# Side-chain substitutions in a minibinder against a ketosteroid isomerase-like protein

The target is a ketosteroid isomerase-like protein from Actinomycetes.

Target sequence: MAERPEDVAPVFADRFNSGDPAAVAELYEEGAVFVPSPGTPLTGADAHAANARFMALGLPIKVAPRHVYTSGDLALLIVDWVIEGEAAEGPVRVEGTATDVARRGPDGRWRYVLDNPSGTAASGA

Starting minibinder, 92 residues: SAFRAFARFSARVLNEIAAELARLGDDEPLRRVNDRRRRLARAFPGLDPDEPNPNPGRPTYTIPASDIDWPQFAHLTEAVVLIREMRAYLRQ

Here is the predicted structure of the unmutated complex.
């Protein structure tokens, strides 16, 4: 688990790369929002399923926190990320800059409240 | 776009797998692959998996997250998973 707000993205990457959806889900508050593409906020089982689909690509993620802005028990995370490797037809790279929110819980550990991998991207046409 | 190009090549790989399964007479896996081929084609209108790559030496699809459409991505990831499964199946 993440003990500091800047640890949230690296811990996520480590668990994502382990291929264990349950371990990834532990990093989210109950009711946390996941936005797999602009304009598509998901919660609950739908959010976890969408996260699992990114994992199902079978490609590793790398993360680089760019900015972490903390106010009390809330943190805004601006995180550069890349999923890349060898797919069926050759090498592929998926990349973005996330704008996420994490919150410190009663156990002192930080969890996603909102995971927005597309960042400031507009809804697609 | 790189997103559509990746989907096109995934569709092409599914077509190759379907042809091999048909040659082997493996009806149940072929039905699964054909169902996925149909779903992927519907998710990406106008996608021609048989269209030659105008630049066949291209090594990497770089897909910005802003280009991803979630319904299309869901179908594409299902195709990727099935391709991996079928390649393992066909190696036995």

The target's site comprises a helix bearing Arg53, Phe54, Ala56 and Leu57, a strand from Pro91 to Gly96, and loops around Pro36 and Glu89. The binder lays its third helix against the target helix, pairs a strand with the target strand, and meets the Glu89 loop with its first helix.

All structures and binding effects here come from computation rather than measurement.

## Round 1: F9Q

The complex with the binder bearing F9Q is predicted to be far tighter than the starting one. Binder position 9 touches target Glu89 before and after, but a polar amide plausibly suits that carboxylate better than a phenyl ring does. Binder Thr77 also gains a hydrogen bond to target Arg53. This variant becomes the running best.

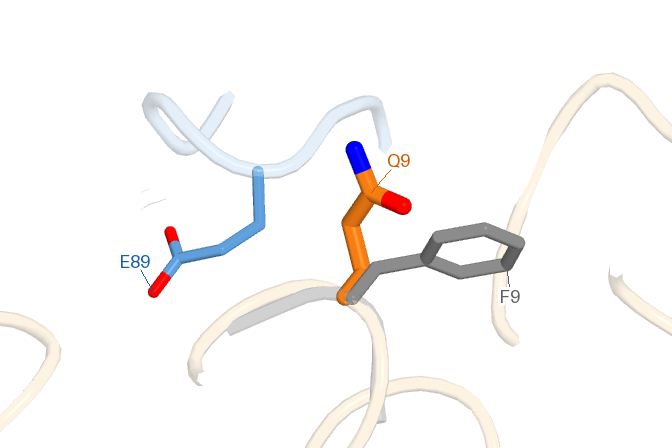
F9Q beside target Glu89, with the old side chain gray, the new one orange and target residues blue. Each close-up shows one of several predicted models, with close polar atoms joined by dashes; the text counts only contacts that most of the models share.

## Round 2: I63R

There is reason to expect that I63R makes binding much weaker. In the binder strand, Ile63 forms backbone hydrogen bonds with target Arg93 and Glu95 and rests against Val94. The variant cannot be placed reliably on the target, perhaps because a long, charged side chain fits this nonpolar spot poorly.

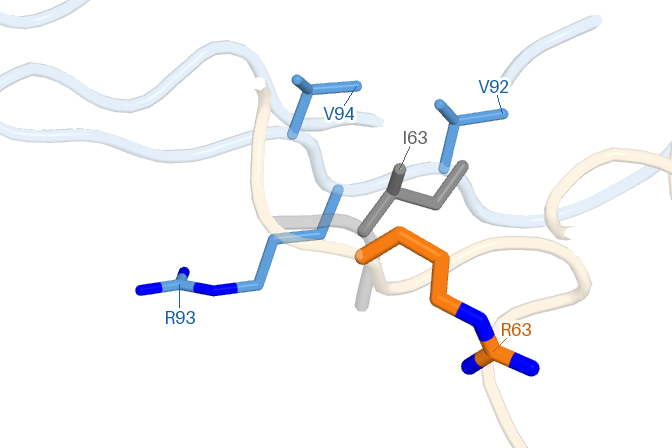
I63R with target Val92, Arg93 and Val94.

## Round 3: Q9F, L30R, A65V and A74V

This variant, set against the running best, is a weaker predicted binder. Binder Val65 adds contact with target Phe54, Val74 keeps alanine's contacts with target Arg53, and position 30 makes no lasting target contact. With Phe9 restored, binder Ser10 loses its hydrogen bond to target Glu89. The reversal of round 1 is a plausible cause, though it is not isolated here.

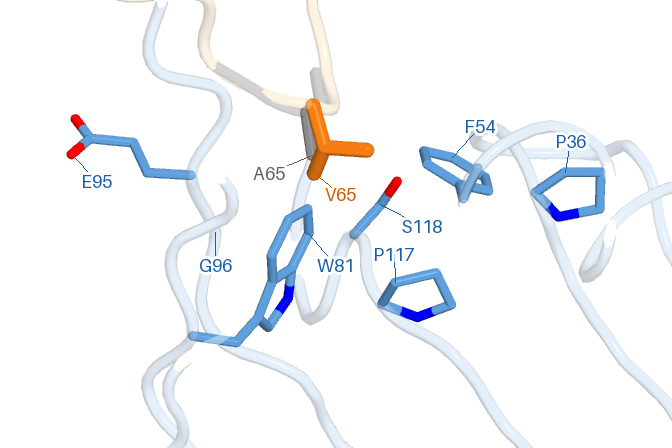
A65V amid target Phe54, Trp81, Glu95 and Ser118.

## Round 4: I63V

In the I63V variant, modelled recognition of the target is far poorer. The backbone pairing survives, but valine, one carbon smaller, no longer reaches target Val94, and binder Thr60 parts from target Val92. Strand pairing appears to need side-chain packing to support it.

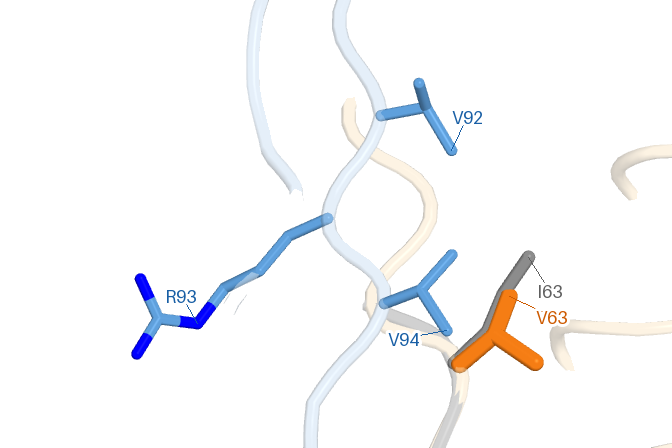
I63V opposite target Val92, Arg93 and Val94.

## Round 5: V80A

With V80A, binding is expected to decrease relative to the running best. Val80, in the binder's third helix, lies against target Leu57, whereas alanine only grazes target Ala88 and Glu89. Losing that hydrophobic contact probably outweighs a new hydrogen bond from binder Gln9 to the target's Glu89 backbone.

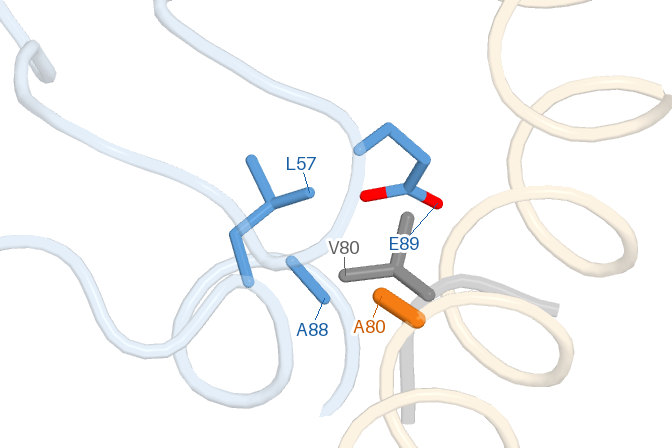
V80A with target Leu57, Ala88 and Glu89.

## Round 6: F6H, Q9F, Y61F and V80I

The complex bearing these substitutions is predicted to be far looser than with the running best. Binder His6 gains a hydrogen bond to target Glu89 but leaves Ala87. Binder Phe61 loses tyrosine's backbone bond to target Pro91 and its contact with Val92, while binder Ile80 exchanges target Leu57 for Glu89. Phe9 also returns, so no single substitution can be blamed.

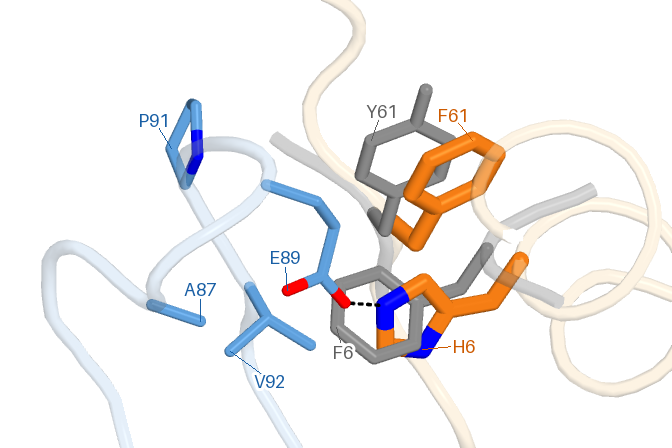
Y61F and F6H near target Ala87, Glu89, Pro91 and Val92.

## Round 7: V81L

V81L can be expected to make binding much weaker. Either residue in the binder's third helix touches target Ala56, yet with leucine, binder Thr60 and Tyr61 both lose contact with target Val92. The longer side chain may shift how the whole binder sits.

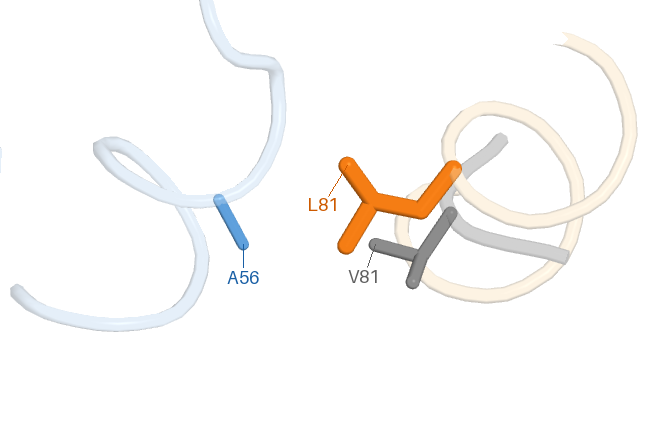
V81L next to target Ala56.

## Round 8: Q9Y, S10N, T62N and I83R

Set against the running best, this variant is computed to be a much weaker binder. Binder Tyr9 and Asn62 keep their target partners, Glu89 and Arg93. However, binder Asn10 lacks serine's hydrogen bond to Glu89, and Arg83 gives up isoleucine's contact with it. A looser hold on that target loop may contribute, although the four effects cannot be separated.

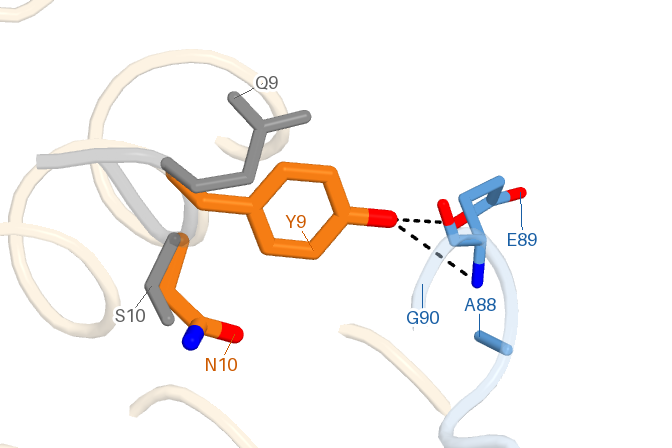
Q9Y and S10N beside target Ala88, Glu89 and Gly90.

## Round 9: A74V

With A74V alone, predicted recognition of the target is better. Position 74, in the binder's third helix, retains its backbone hydrogen bond and packing with target Arg53, and binder Trp70 gains contact with target Phe54. Valine may fill the space between the helices more fully, a benefit presumably masked in round 3. It joins Gln9 in the running best.

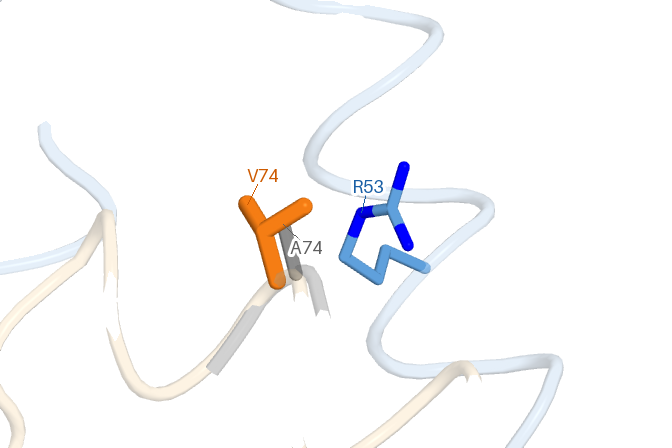
A74V beside target Arg53.

## Round 10: W70Y

With W70Y, binding is expected to stay about level with the running best. Both rings on the binder touch target Pro36 and Ala50. Tyrosine trades target Arg53 and Phe54 for Thr40, Leu42 and a backbone hydrogen bond to Ser37. Gains and losses seem to balance, and Trp70 stays.

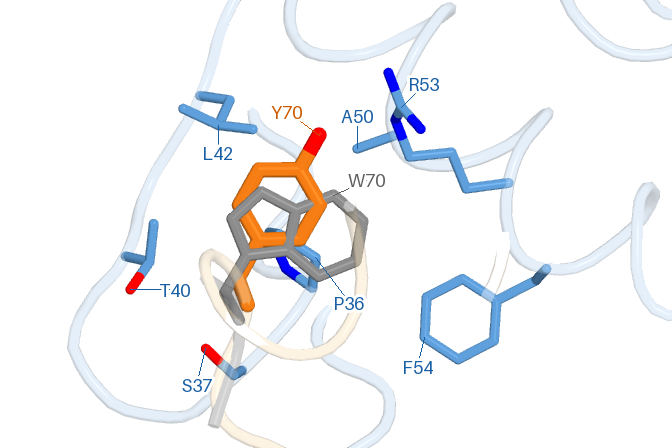
W70Y among target Pro36, Thr40, Leu42, Arg53 and Phe54.

## Round 11: T62I

The modelled complex bearing T62I is about as tight as with the running best. Thr62, in the binder strand, only brushes target Arg93 and Glu95. Isoleucine settles against Arg93 without evident benefit and is not carried forward.

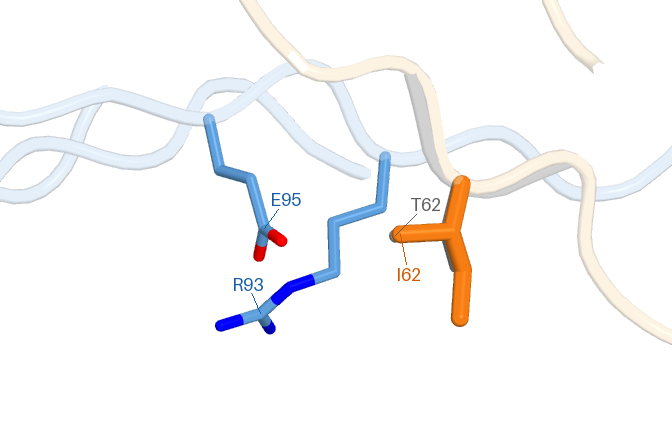
T62I opposite target Arg93 and Glu95.

## Round 12: T62V

There is reason to expect that T62V makes binding neither stronger nor weaker. Binder Val62 likewise meets target Arg93, while binder Thr77 loses target Leu57. Threonine, isoleucine and valine are all beta-branched and suit strands, which may explain their equivalence. The running best is unchanged.

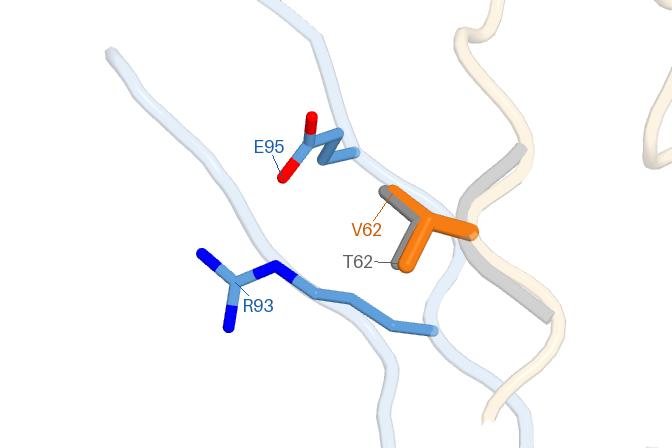
T62V opposite target Arg93 and Glu95.

## Round 13: D69E

The D69E variant is a weaker predicted binder than the running best. Neither acid at this binder loop position holds a lasting target contact. Elsewhere, binder Thr77 loses target Leu57, but that also happens in neutral rounds, so the contacts do not explain the result.

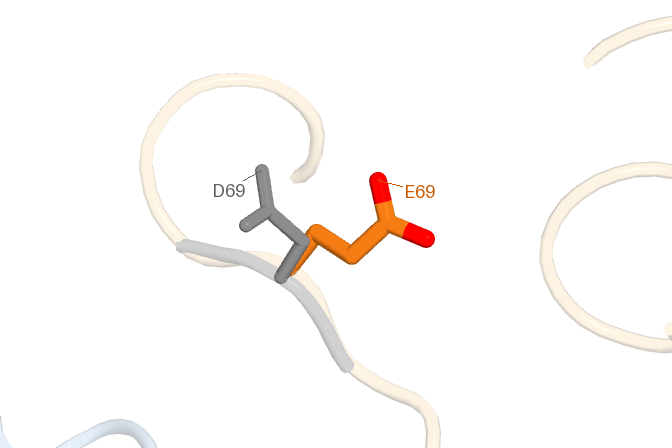
D69E, with no target residue near enough to be drawn.

## Round 14: F6D, T60I, Y61E and V80A

In this variant, computed recognition is far poorer, and no dependable bound arrangement emerges. Binder Phe6 and Tyr61 ordinarily both touch target Val92. Acids in their place would remove that aromatic packing and could repel target Glu89. V80A is already unfavorable alone, and the share of T60I is unknown.

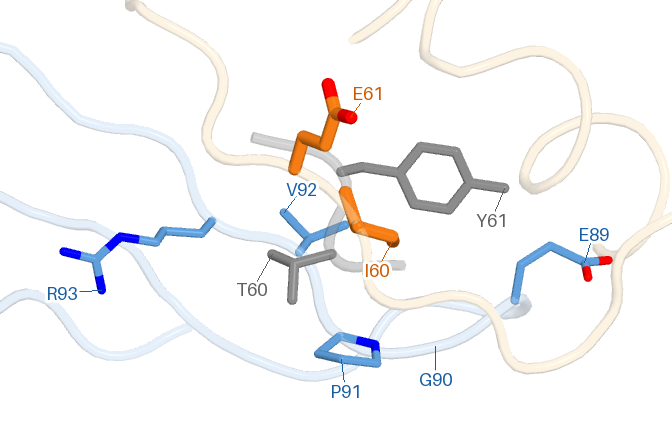
T60I and Y61E along target Glu89 to Arg93.

## Round 15: F73V

Once F73V is introduced, binding is expected to decrease. Phe73, in the binder's third helix, spans target Phe54 and Leu57, whereas valine reaches only Phe54. New contacts from binder Ile68 and Trp70 to target Ser37 and Leu42 apparently do not compensate for the missing ring.

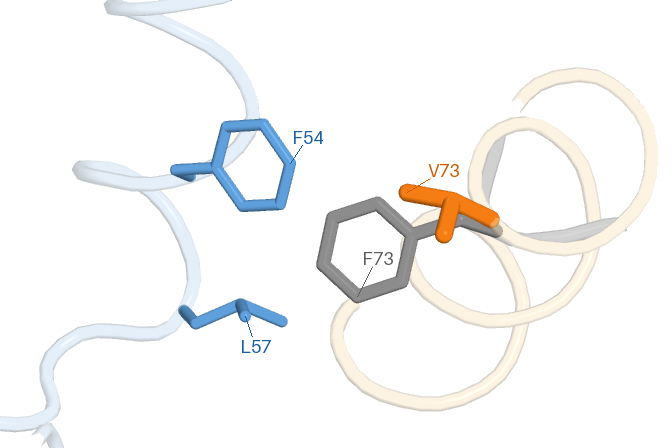
F73V facing target Phe54 and Leu57.

## Round 16: T62V, W70Y, T77V and R87L

The complex bearing these substitutions is predicted to be tighter than with the running best. Binder Val77 gives up threonine's hydrogen bond to target Arg53 but still lies against Arg53 and Leu57. Binder Tyr70 leaves target Phe54 and adds Ser37, Thr40 and Leu42. Binder Leu87 loses arginine's hydrogen bond to the target's Ala88 backbone, and binder Val62 remains peripheral.

T62V and W70Y are each neutral alone, so the gain may come from the other two or from the combination. A wholly nonpolar residue beside target Leu57 is one plausible contributor. All four enter the running best.

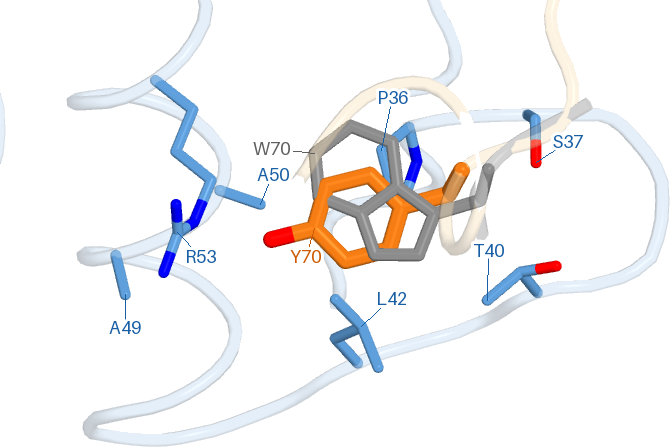
W70Y with target Pro36, Ser37, Thr40, Leu42, Ala50 and Arg53.

## Round 17: V80R

V80R is expected to make binding weaker. Binder Arg80 keeps contact with target Leu57, hydrogen-bonds to its backbone and forms a salt bridge with target Glu89. However, the bridge between binder Glu78 and target Arg53 disappears, and binder Val81 and Ile83 lose target Ala56 and Glu89. Accommodating arginine seems to cost more than its new bonds supply.

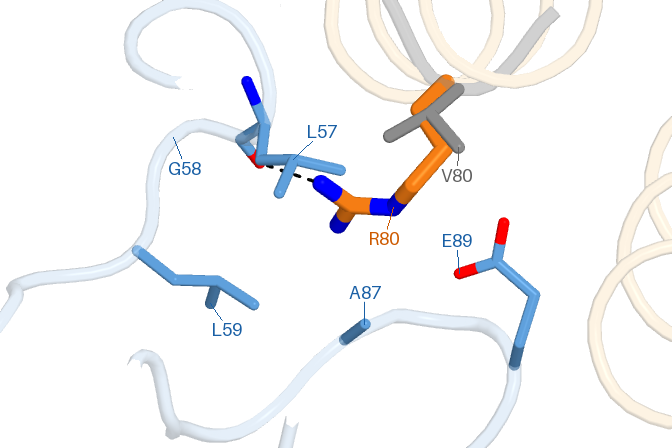
V80R with target Leu57, Gly58, Ala87 and Glu89.

## Round 18: F73L, E78F, V80M and R84L

Set against the running best, this variant is a much weaker predicted binder, and its position on the target is uncertain. E78F removes the charge that pairs with target Arg53, and R84L removes the group that hydrogen-bonds to the target backbone at Ala56 and Leu57. F73L and V80M reshape the surface facing Leu57. Any of these could contribute.

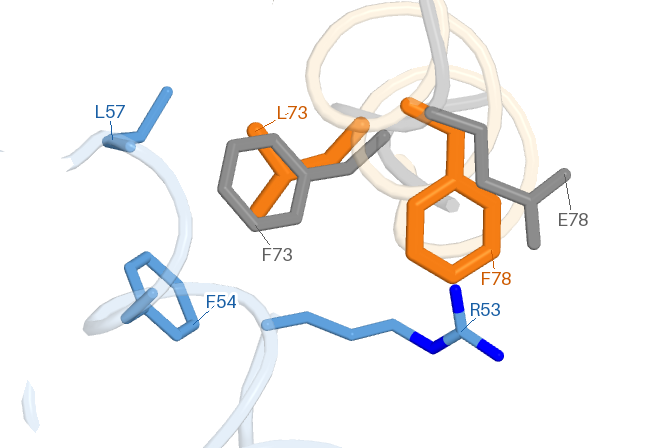
F73L and E78F, laid onto the earlier design's pose, with target Arg53, Phe54 and Leu57.

## The best design and what the target favors

The round 16 variant is the best of the series and is predicted to bind far better than the start. It carries F9Q, T62V, W70Y, A74V, T77V and R87L.

Final sequence: SAFRAFARQSARVLNEIAAELARLGDDEPLRRVNDRRRRLARAFPGLDPDEPNPNPGRPTYVIPASDIDYPQFVHLVEAVVLIREMLAYLRQ

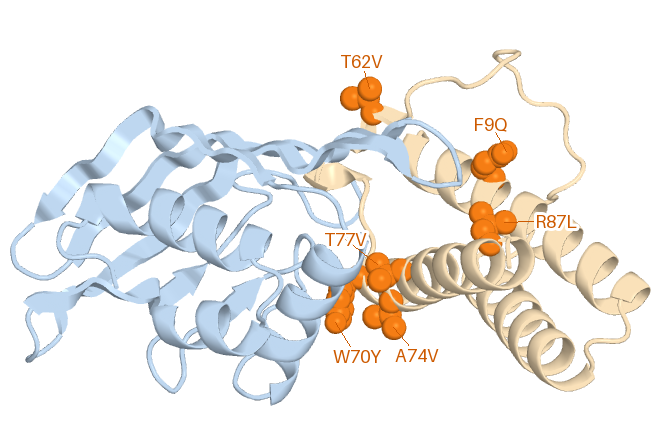
The final complex, with the target pale blue, the binder pale orange and side chains that differ from the start as orange spheres.

Along the target strand, the predictions favor backbone pairing through binder Tyr61, Ile63 and Ala65, with isoleucine at 63 reaching target Val94. Binder position 62 accepts any beta-branched residue. Around target Glu89, they favor glutamine over phenylalanine at binder position 9. Binder Phe6 and Ser10 also hold this loop, though they are varied only in combinations.

Against the target helix, the predictions favor closely sized nonpolar residues on the binder: Phe73 and valines at 74, 80 and 81, with Val77 supported only as part of a group. Tryptophan or tyrosine serves at 70, and binder Glu78 and Arg84 supply flanking polar bonds.

The predictions argue against shrinking binder positions 63, 73 or 80, lengthening Val81 or Asp69, and placing arginine at 63 or 80. Less certainly, they also disfavor acids in place of the aromatic rings at 6 and 61.